A methionine sits on a helix of the target, a 4Fe-4S Wbl-type domain-containing protein from Streptomyces, in a site that also includes two arginines and a proline-rich loop. The binder is a nanobody, numbered sequentially along its chain. All structures and binding outcomes here are computed, not measured.

Target sequence: MTSEPPLDTLRLPSDALPLPSPEDVTDGQSRGASCVWCGHGPLSTDAVVDLGTRKNPLGGSWFPRACPHCVTARAHRALSAHASMCEQCVDEAARCETGSALQQLVRESRR

Starting binder: QVQLQESGGGLVQAGGSLRLSCAASGNTFDIFFMGWYRQAPGKEREFVAAIFWFGRTNYADSVKGRFTISRDNAKNTVYLQMNSLKPEDTAVYYCASNGREYWGQGTQVTVSS

The two are predicted to dock like this:
């Protein structure tokens, strides 16, 4: 196992979406009780997107979660922005790891 | 909203090096990509380099091997290390996010022969 993974390697599709710093969110957002982006909560168990366990730079872990609307909207925006900057997505879209991850995220969070 | 502020431009001799910085503030989680464009007098603005949120980079052919883009997650700052500078690199360098969505004010880079 290398001591550092490549910076451009995605572990989960949601890794393609930037998150607020854990220092800038409420305790409820850090625990996953409310949406990490819009702050709405408590999040419904039927309609929540788990953004995975993340390391806090100051130590420990945090557990961001989001409402599906925020995930869908941000994934669409990120996909559009990524396509404008990535030649691989223009020429060989099926082979672009970032584009594929964002498309998967949009499919999984649709409402 | 996102605000971008460039710094580090200046005058440098051909063959020299310069490091540009772009600090992002505001809703920085809206930034999926940051990058640099440049515009020489009488020319159209052209892409230089970009870095994705998770670190992947992309470069224009004219700067590959000489320029390196990087980021500091803790500071929401992106850097452009420019080595082996040529007079042809003379331009105003603009920081941009998400392609063309947000722009900085620009910083002048002048490379003398």
């Amino acid at each position: 196992m290398t001591s550092e993974p490549p910076l451009d390697t995605l572990r989960l599709p949601s890794d393609a979406l930037p998150l607020p710093s854990p220092e800038d969110v409420t305790d409820g957002q850090s625990r996953g009780a409310s949406c990490v982006w819009c702050g709405h909560g408590p999040l419904s168990t039927d309609a929540v997107v788990d953004l995975g366990t993340r390391k806090n730079p100051l130590g420990g872990s945090w557990f961001p979660r989001a409402c599906p609307h925020c995930v869908t909207a941000r994934a669409h925006r990120a996909l559009s922005a990524h396509a404008s900057m990535c030649e691989q997505c223009v020429d060989e879209a099926a082979r672009c790891e970032t584009g594929s991850a964002l498309q998967q995220l949009v499919r999984e969070s649709r409402r | 909203q996102v605000q971008l502020q460039e710094s580090g431009g200046g005058l440098v001799q051909a063959g020299g090096s310069l490091r540009l910085s772009c600090a992002a503030s505001g809703n920085t989680f809206d930034i999926f990509f940051m990058g640099w464009y440049r515009q020489a007098p009488g020319k159209e603005r052209e892409f230089v380099a970009a870095i994705f949120w998770f670190g992947r980079t992309n470069y224009a052919d004219s700067v590959k091997g000489r320029f390196t883009i990087s980021r500091d997650n803790a500071k929401n700052t992106v850097y452009l290390q420019m080595n082996s500078l040529k007079p042809e690199d003379t331009a105003v360098y603009y920081c941009a996010s998400n392609g063309r969505e947000y722009w900085g004010q620009g910083t002048q880079v002048t490379v003398s022969s």

Each mutant carries one or more swaps in the binder and is compared with the incumbent, the best design so far.

## Mutant 1: I31Y/F54K

Does I31Y/F54K loosen the binder's hold?

Result: Yes, the predicted hold weakens. In CDR1, Ile31 only grazes target Pro18, while Phe54 in CDR2 rests against target Leu10, Ala16 and Thr98. Lysine may suit that largely nonpolar patch poorly, but the mutant has no reliable pose and neither swap is tested alone.

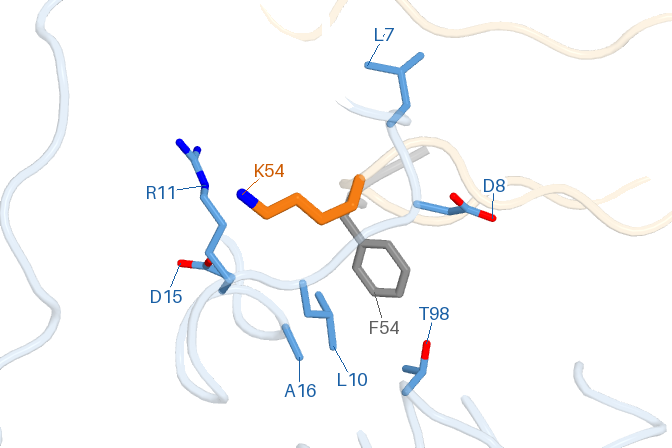
F54K overlaid on the incumbent's pose near Leu10, Ala16 and Thr98, with the old side chain gray, the new one orange and target residues blue. Each close-up shows one of several predicted models, with close polar atoms joined by dashes; the description keeps to bonds found in a majority of the models.

## Mutant 2: Y102Q

Is binding better after Y102Q, or not?

Result: It is predicted to be worse. The binder's Tyr102, in CDR3, only brushes target Arg77, and glutamine leaves the docking uncertain. So faint a contact does not explain the loss.

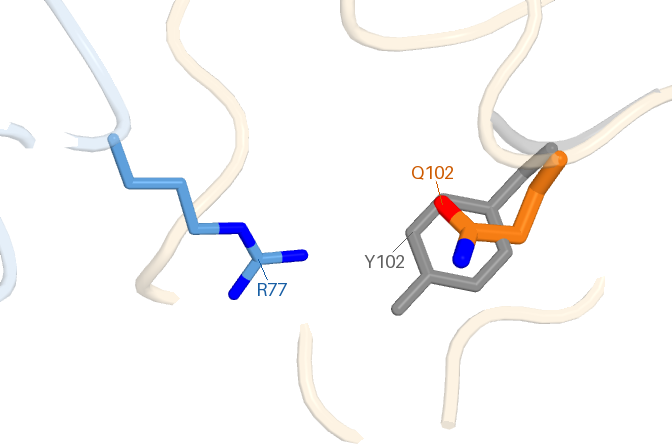
Y102Q overlaid on the incumbent's pose beside target Arg77.

## Mutant 3: W53N

If the incumbent acquires W53N, which way does binding move?

Result: Downward, the prediction says. Trp53 in CDR2 lies against Ala16, Leu17 and Pro18 of the target's loop. Small, polar asparagine probably cannot cover that surface, and no dependable pose emerges.

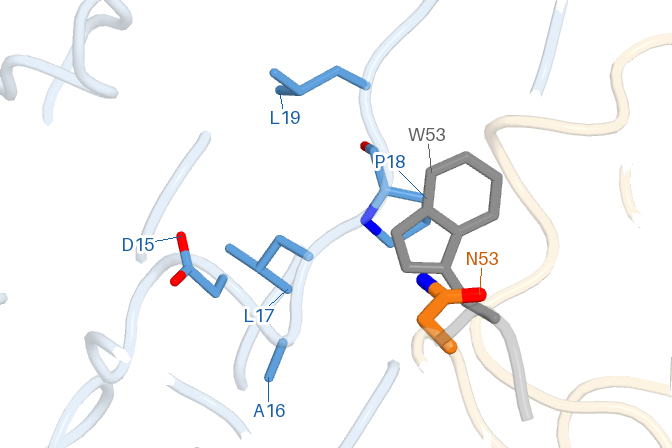
W53N with target Ala16, Leu17 and Pro18.

## Mutant 4: F54L

Does F54L damage the interface?

Result: Yes, modelled binding suffers. Leucine replaces the ring that meets target Leu10, Ala16 and Thr98, and the binder cannot be placed with confidence. Being hydrophobic is apparently not enough here.

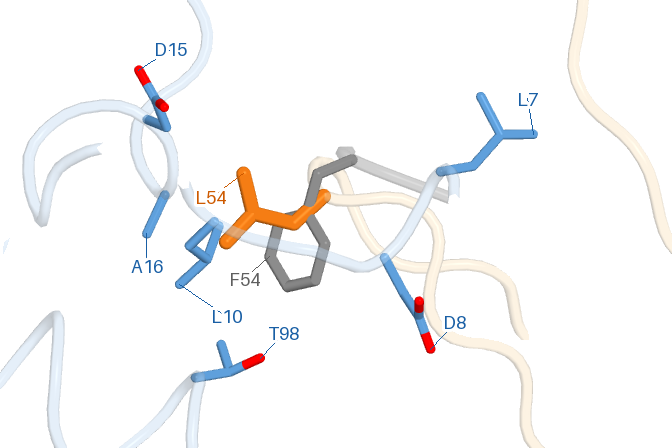
F54L overlaid on the incumbent's pose near target Leu10, Ala16 and Thr98.

## Mutant 5: G99F

Is G99F an upgrade over the incumbent?

Result: No, it is a predicted downgrade. Gly99 in CDR3 sits at the fringe of target Ser84 and Met85. A ring may crowd that helix or strain the binder's loop, though there is no trustworthy pose to check.

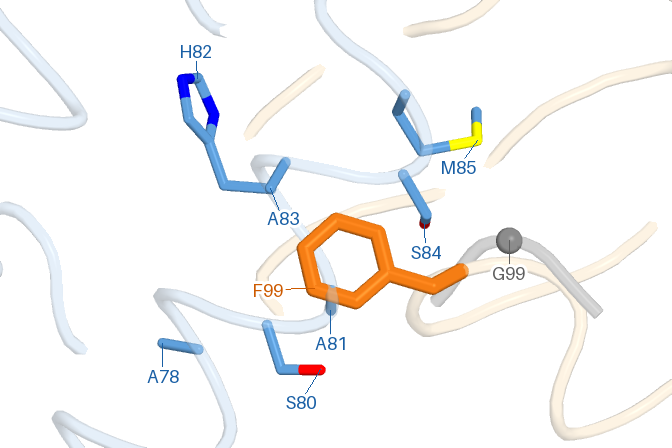
G99F overlaid on the incumbent's pose beside target Ser84 and Met85.

## Mutant 6: D30S

Would you keep D30S or drop it?

Result: Drop it; computed binding suffers. Asp30 in CDR1 forms salt bridges with target Arg74 and Arg77. Serine has no charge to offer them, which plausibly explains why the pose becomes uncertain.

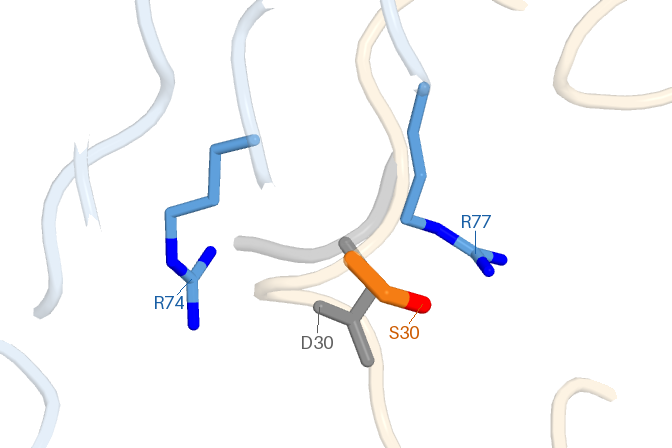
D30S with target Arg74 and Arg77.

## Mutant 7: F33A

Does F33A reduce the binder's grip?

Result: No, the predicted grip becomes far firmer, and this mutant is the new incumbent. Phe33 in CDR1 presses on target Ala81, His82 and Met85, whereas alanine just skims Ala81 and Met85. However, the binder's Ala50 and Phe52 now reach Met85, and its Phe32 gains target Arg74. The bulky ring may have been keeping its neighbours from settling against the helix.

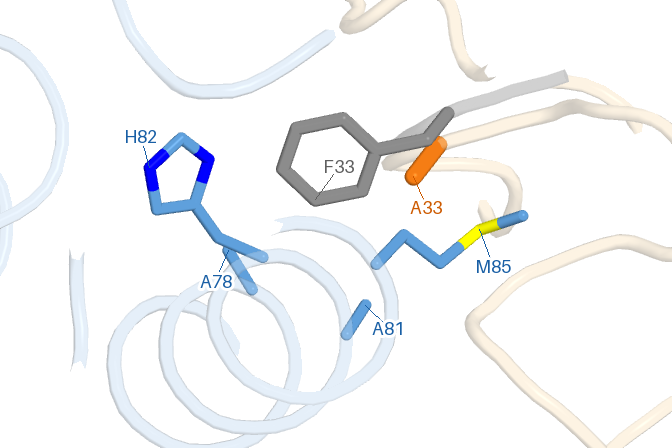
F33A with target Ala81, His82 and Met85.

## Mutant 8: F32L/W53K

Does binding improve with F32L/W53K?

Result: No, it is predicted to be far worse. Phe32 in CDR1 spans target Pro18, Arg74, Arg77 and Ala78, while Trp53 covers target Ser3 to Pro6 and Ala16 to Pro18. Two broad aromatic surfaces go at once and no credible pose remains, so the blame cannot be divided.

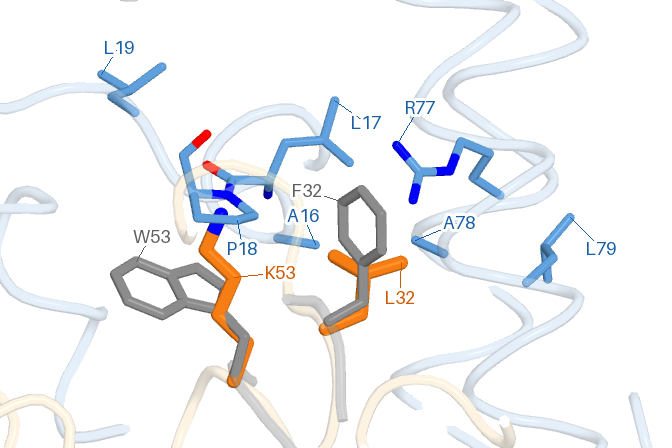
F32L/W53K overlaid on the incumbent's pose near target Leu17, Pro18, Arg77 and Ala78.

## Mutant 9: M34H

Where does binding go if the incumbent takes on M34H?

Result: Sharply downward in the model. Met34 in CDR1 hardly meets target Met85, yet histidine leaves the docking unresolved. This position usually points into a nanobody's core, so the cause may be disturbed internal packing.

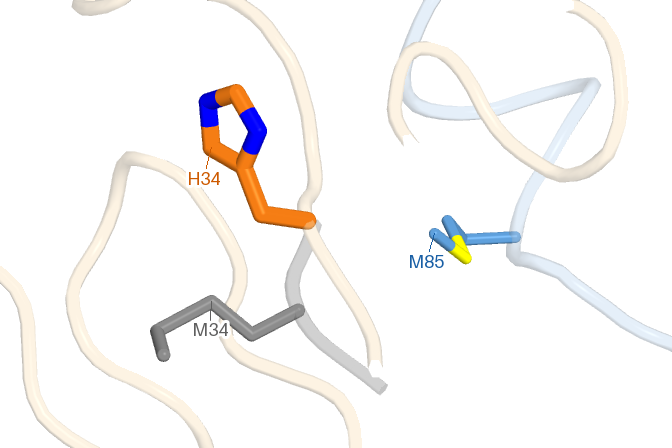
M34H with target Met85.

## Mutant 10: F54I

Does F54I harm the interface?

Result: No, binding is expected to benefit, and F54I joins F33A in the incumbent. Isoleucine keeps target Leu10 and Ala16 and adds Leu102, giving up Pro6 and Thr98, including a backbone hydrogen bond to the latter. The binder's Ala33 settles on target Ala81, while its Trp53 releases target Glu4 to Pro6.

Isoleucine branches closer to the backbone than leucine and may fit this patch better. Leucine was tried before F33A, though, so the comparison is imperfect.

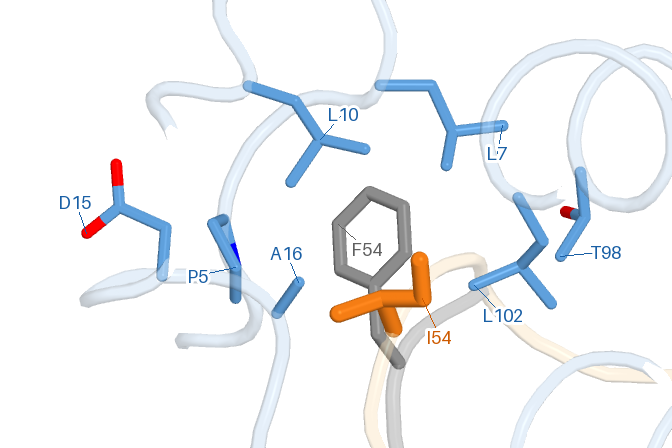
F54I with target Leu10, Ala16, Thr98 and Leu102.

## Mutant 11: G35E/N98D

Is G35E/N98D a step up for binding?

Result: No, it is a large predicted step down. The binder's Gly35 lies at the edge of target Met85, and its Asn98 in CDR3 rests on target Ala81. Either new negative charge could be costly beside these nonpolar residues, and the mutant has no reliable pose.

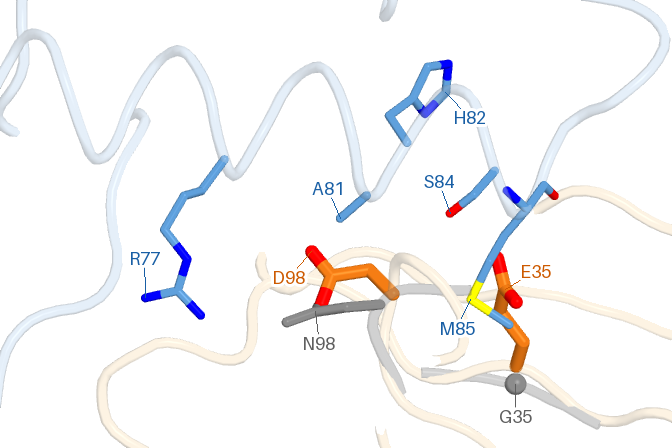
G35E/N98D overlaid on the incumbent's pose near target Ala81 and Met85.

## Mutant 12: F32H

Should F32H be kept or dropped?

Result: Drop it; modelled binding falls steeply. Histidine retains a ring, but a smaller and more polar one, and the pose is no longer dependable. The space between target Pro18, Arg74, Arg77 and Ala78 seems to prefer a nonpolar occupant.

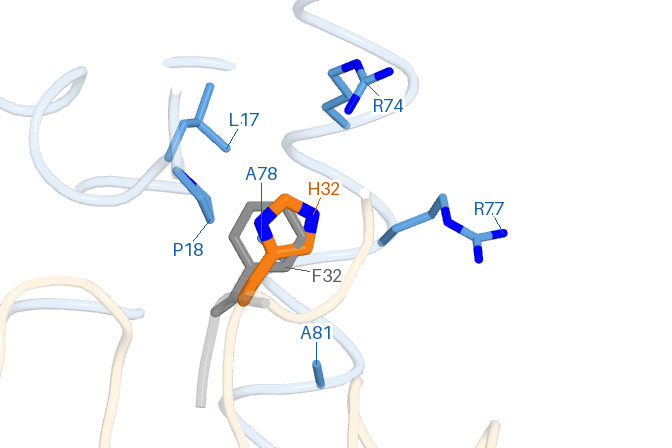
F32H with target Pro18, Arg74, Arg77 and Ala78.

## Mutant 13: D30N/A33G

Does D30N/A33G weaken the hold on the target?

Result: Yes, the computed hold is greatly reduced. Asn30 trades the salt bridges to target Arg74 and Arg77 for a hydrogen bond to Arg74. Gly33 loses target Ala81 and only grazes Met85. The binder shifts, its Tyr37 leaving Met85 and its Trp53 leaving target Leu17. Lost charge would fit the D30S result, but the missing methyl group may matter too.

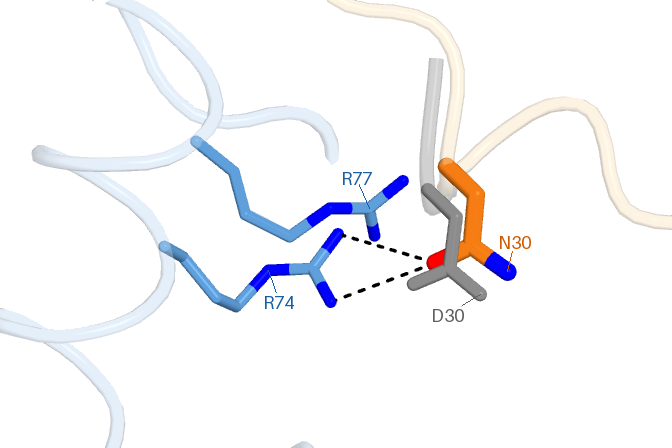
D30N with target Arg74 and Arg77.

## Mutant 14: F32E

Is binding any better with F32E?

Result: No, it is predicted to be much worse, with no convincing pose. Target Arg74 and Arg77 might seem to invite an acid, but Phe32 also packs against target Pro18 and Ala78. Burying a charge there probably costs more than it earns.

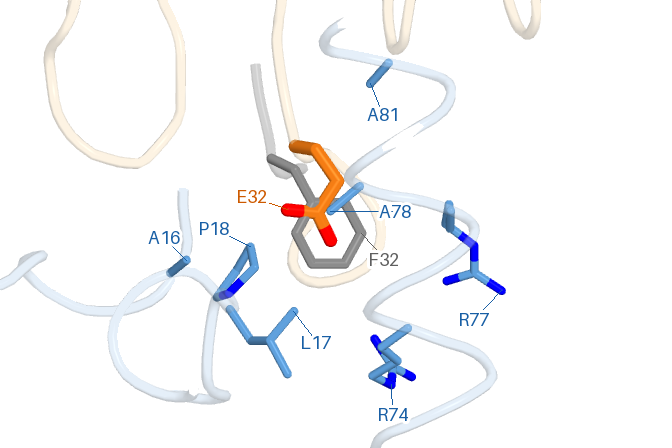
F32E with target Pro18, Arg74, Arg77 and Ala78.

## Mutant 15: F29Y/R56G

Which direction does F29Y/R56G send binding?

Result: Upward, by prediction, and both swaps enter the incumbent. Tyr29 in CDR1 keeps phenylalanine's contacts with target Pro18, Leu19, Pro20 and Trp37 and its backbone hydrogen bond to Arg74, and now packs against that arginine as well. In CDR2, Arg56 only brushes target Glu4, and glycine only brushes target Thr98.

Nearby, the binder's Phe32 gains target Leu17 and its Phe52 gains Thr98. Trp53 loses target Ala16 but hydrogen-bonds to the backbone of target Asp15. Neither swap can be credited alone.

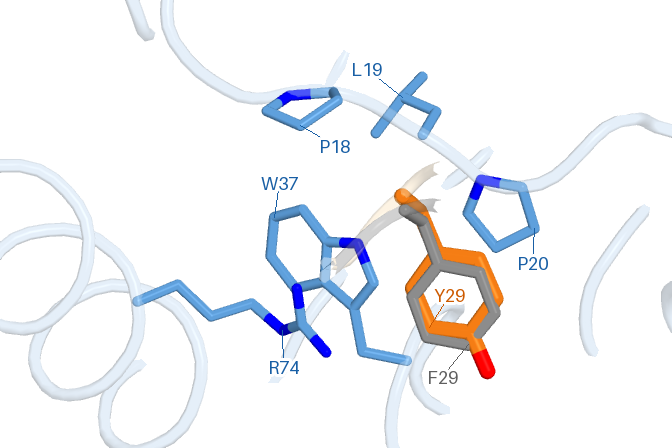
F29Y with target Pro18, Leu19, Pro20, Trp37 and Arg74.

## Mutant 16: F32A

Is F32A damaging to the interface?

Result: Yes, expected binding declines. Alanine retains target Ala78 but loses Leu17, Pro18, Arg74 and Arg77, and the binder's Ala33 slips off target Ala81. The drop is milder than with histidine or glutamate, albeit from a different incumbent, so a gap may be easier to tolerate than a polar group.

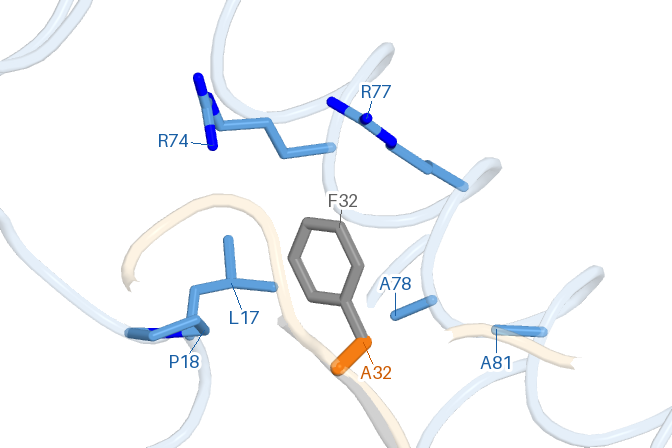
F32A with target Leu17, Pro18, Arg74, Arg77 and Ala78.

## Mutant 17: G55H/N58L

Does G55H/N58L count as an upgrade?

Result: No, it is a major predicted downgrade. In CDR2, His55 preserves glycine's backbone hydrogen bond to target Thr98. Leu58 still touches target Cys86 but cannot make asparagine's hydrogen bonds to Gln88 and the Met85 backbone. Those lost bonds are a plausible cause, though histidine may contribute.

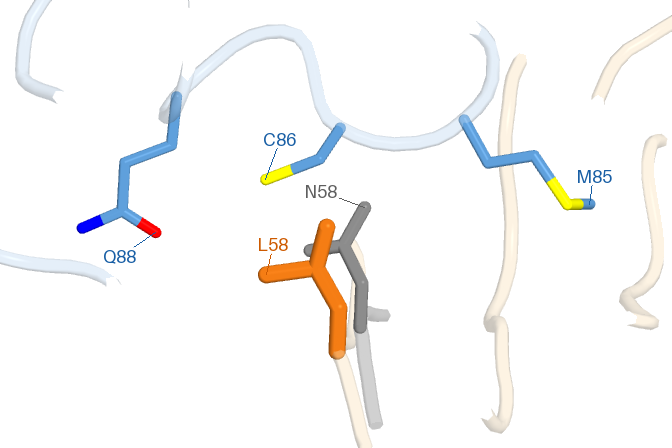
N58L with target Met85, Cys86 and Gln88.

## Mutant 18: A50I

Would you keep A50I or let it go?

Result: Let it go; predicted binding suffers badly. Ala50 in CDR2 already sits against target Met85, and isoleucine yields no secure pose. The larger side chain probably takes up room the methionine needs.

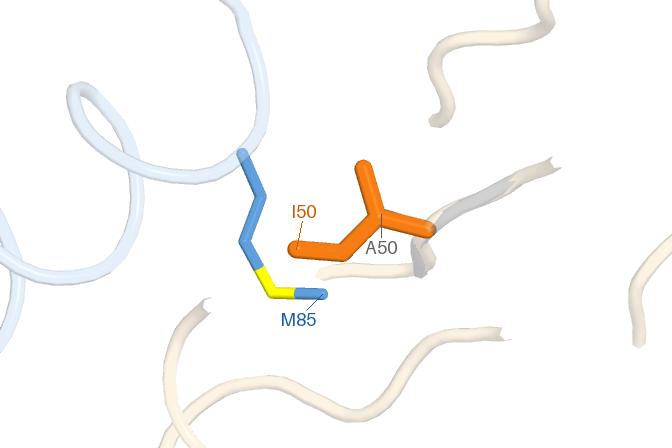
A50I overlaid on the incumbent's pose beside target Met85.

## What this target wants

The overall best is mutant 15, carrying F29Y/F33A/F54I/R56G. It is predicted to bind far better than the start, with a confidently modelled interface.

Final binder: QVQLQESGGGLVQAGGSLRLSCAASGNTYDIFAMGWYRQAPGKEREFVAAIFWIGGTNYADSVKGRFTISRDNAKNTVYLQMNSLKPEDTAVYYCASNGREYWGQGTQVTVSS

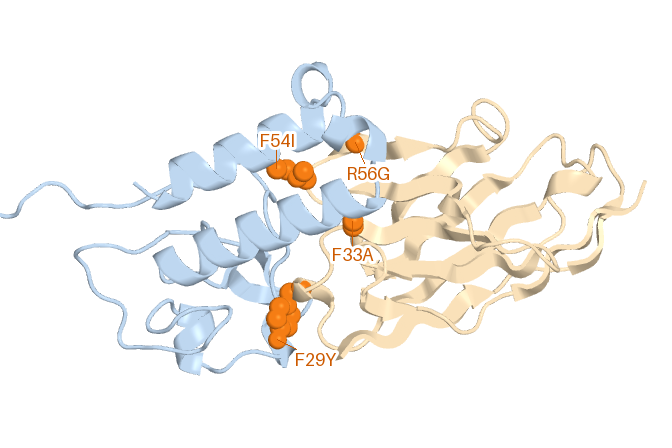
The final complex, with the target pale blue, the binder pale orange and side chains that differ from the start as orange spheres.

The predictions favor leaving room around target Ala81 and Met85. Alanines at binder positions 33 and 50 appear to provide it, while the binder's Tyr37, Phe47 and Phe52 pack around the methionine. Alongside, binder Asn58 supplies hydrogen bonds to the Met85 backbone and target Gln88.

Along the target's proline-rich loop they favor aromatic side chains: tyrosine or phenylalanine at binder position 29, phenylalanine at 32 and tryptophan at 53. They also favor aspartate at 30, facing target Arg74 and Arg77, and isoleucine at 54, which finishes against target Ala16, Ala101 and Leu102.

They weigh against bulk at binder positions 33, 50 and 99, polar or charged replacements for Phe32 and Trp53, and loss of the charge at 30. Even binder residues that scarcely touch the target, such as Met34 and Tyr102, cannot be assumed free to change.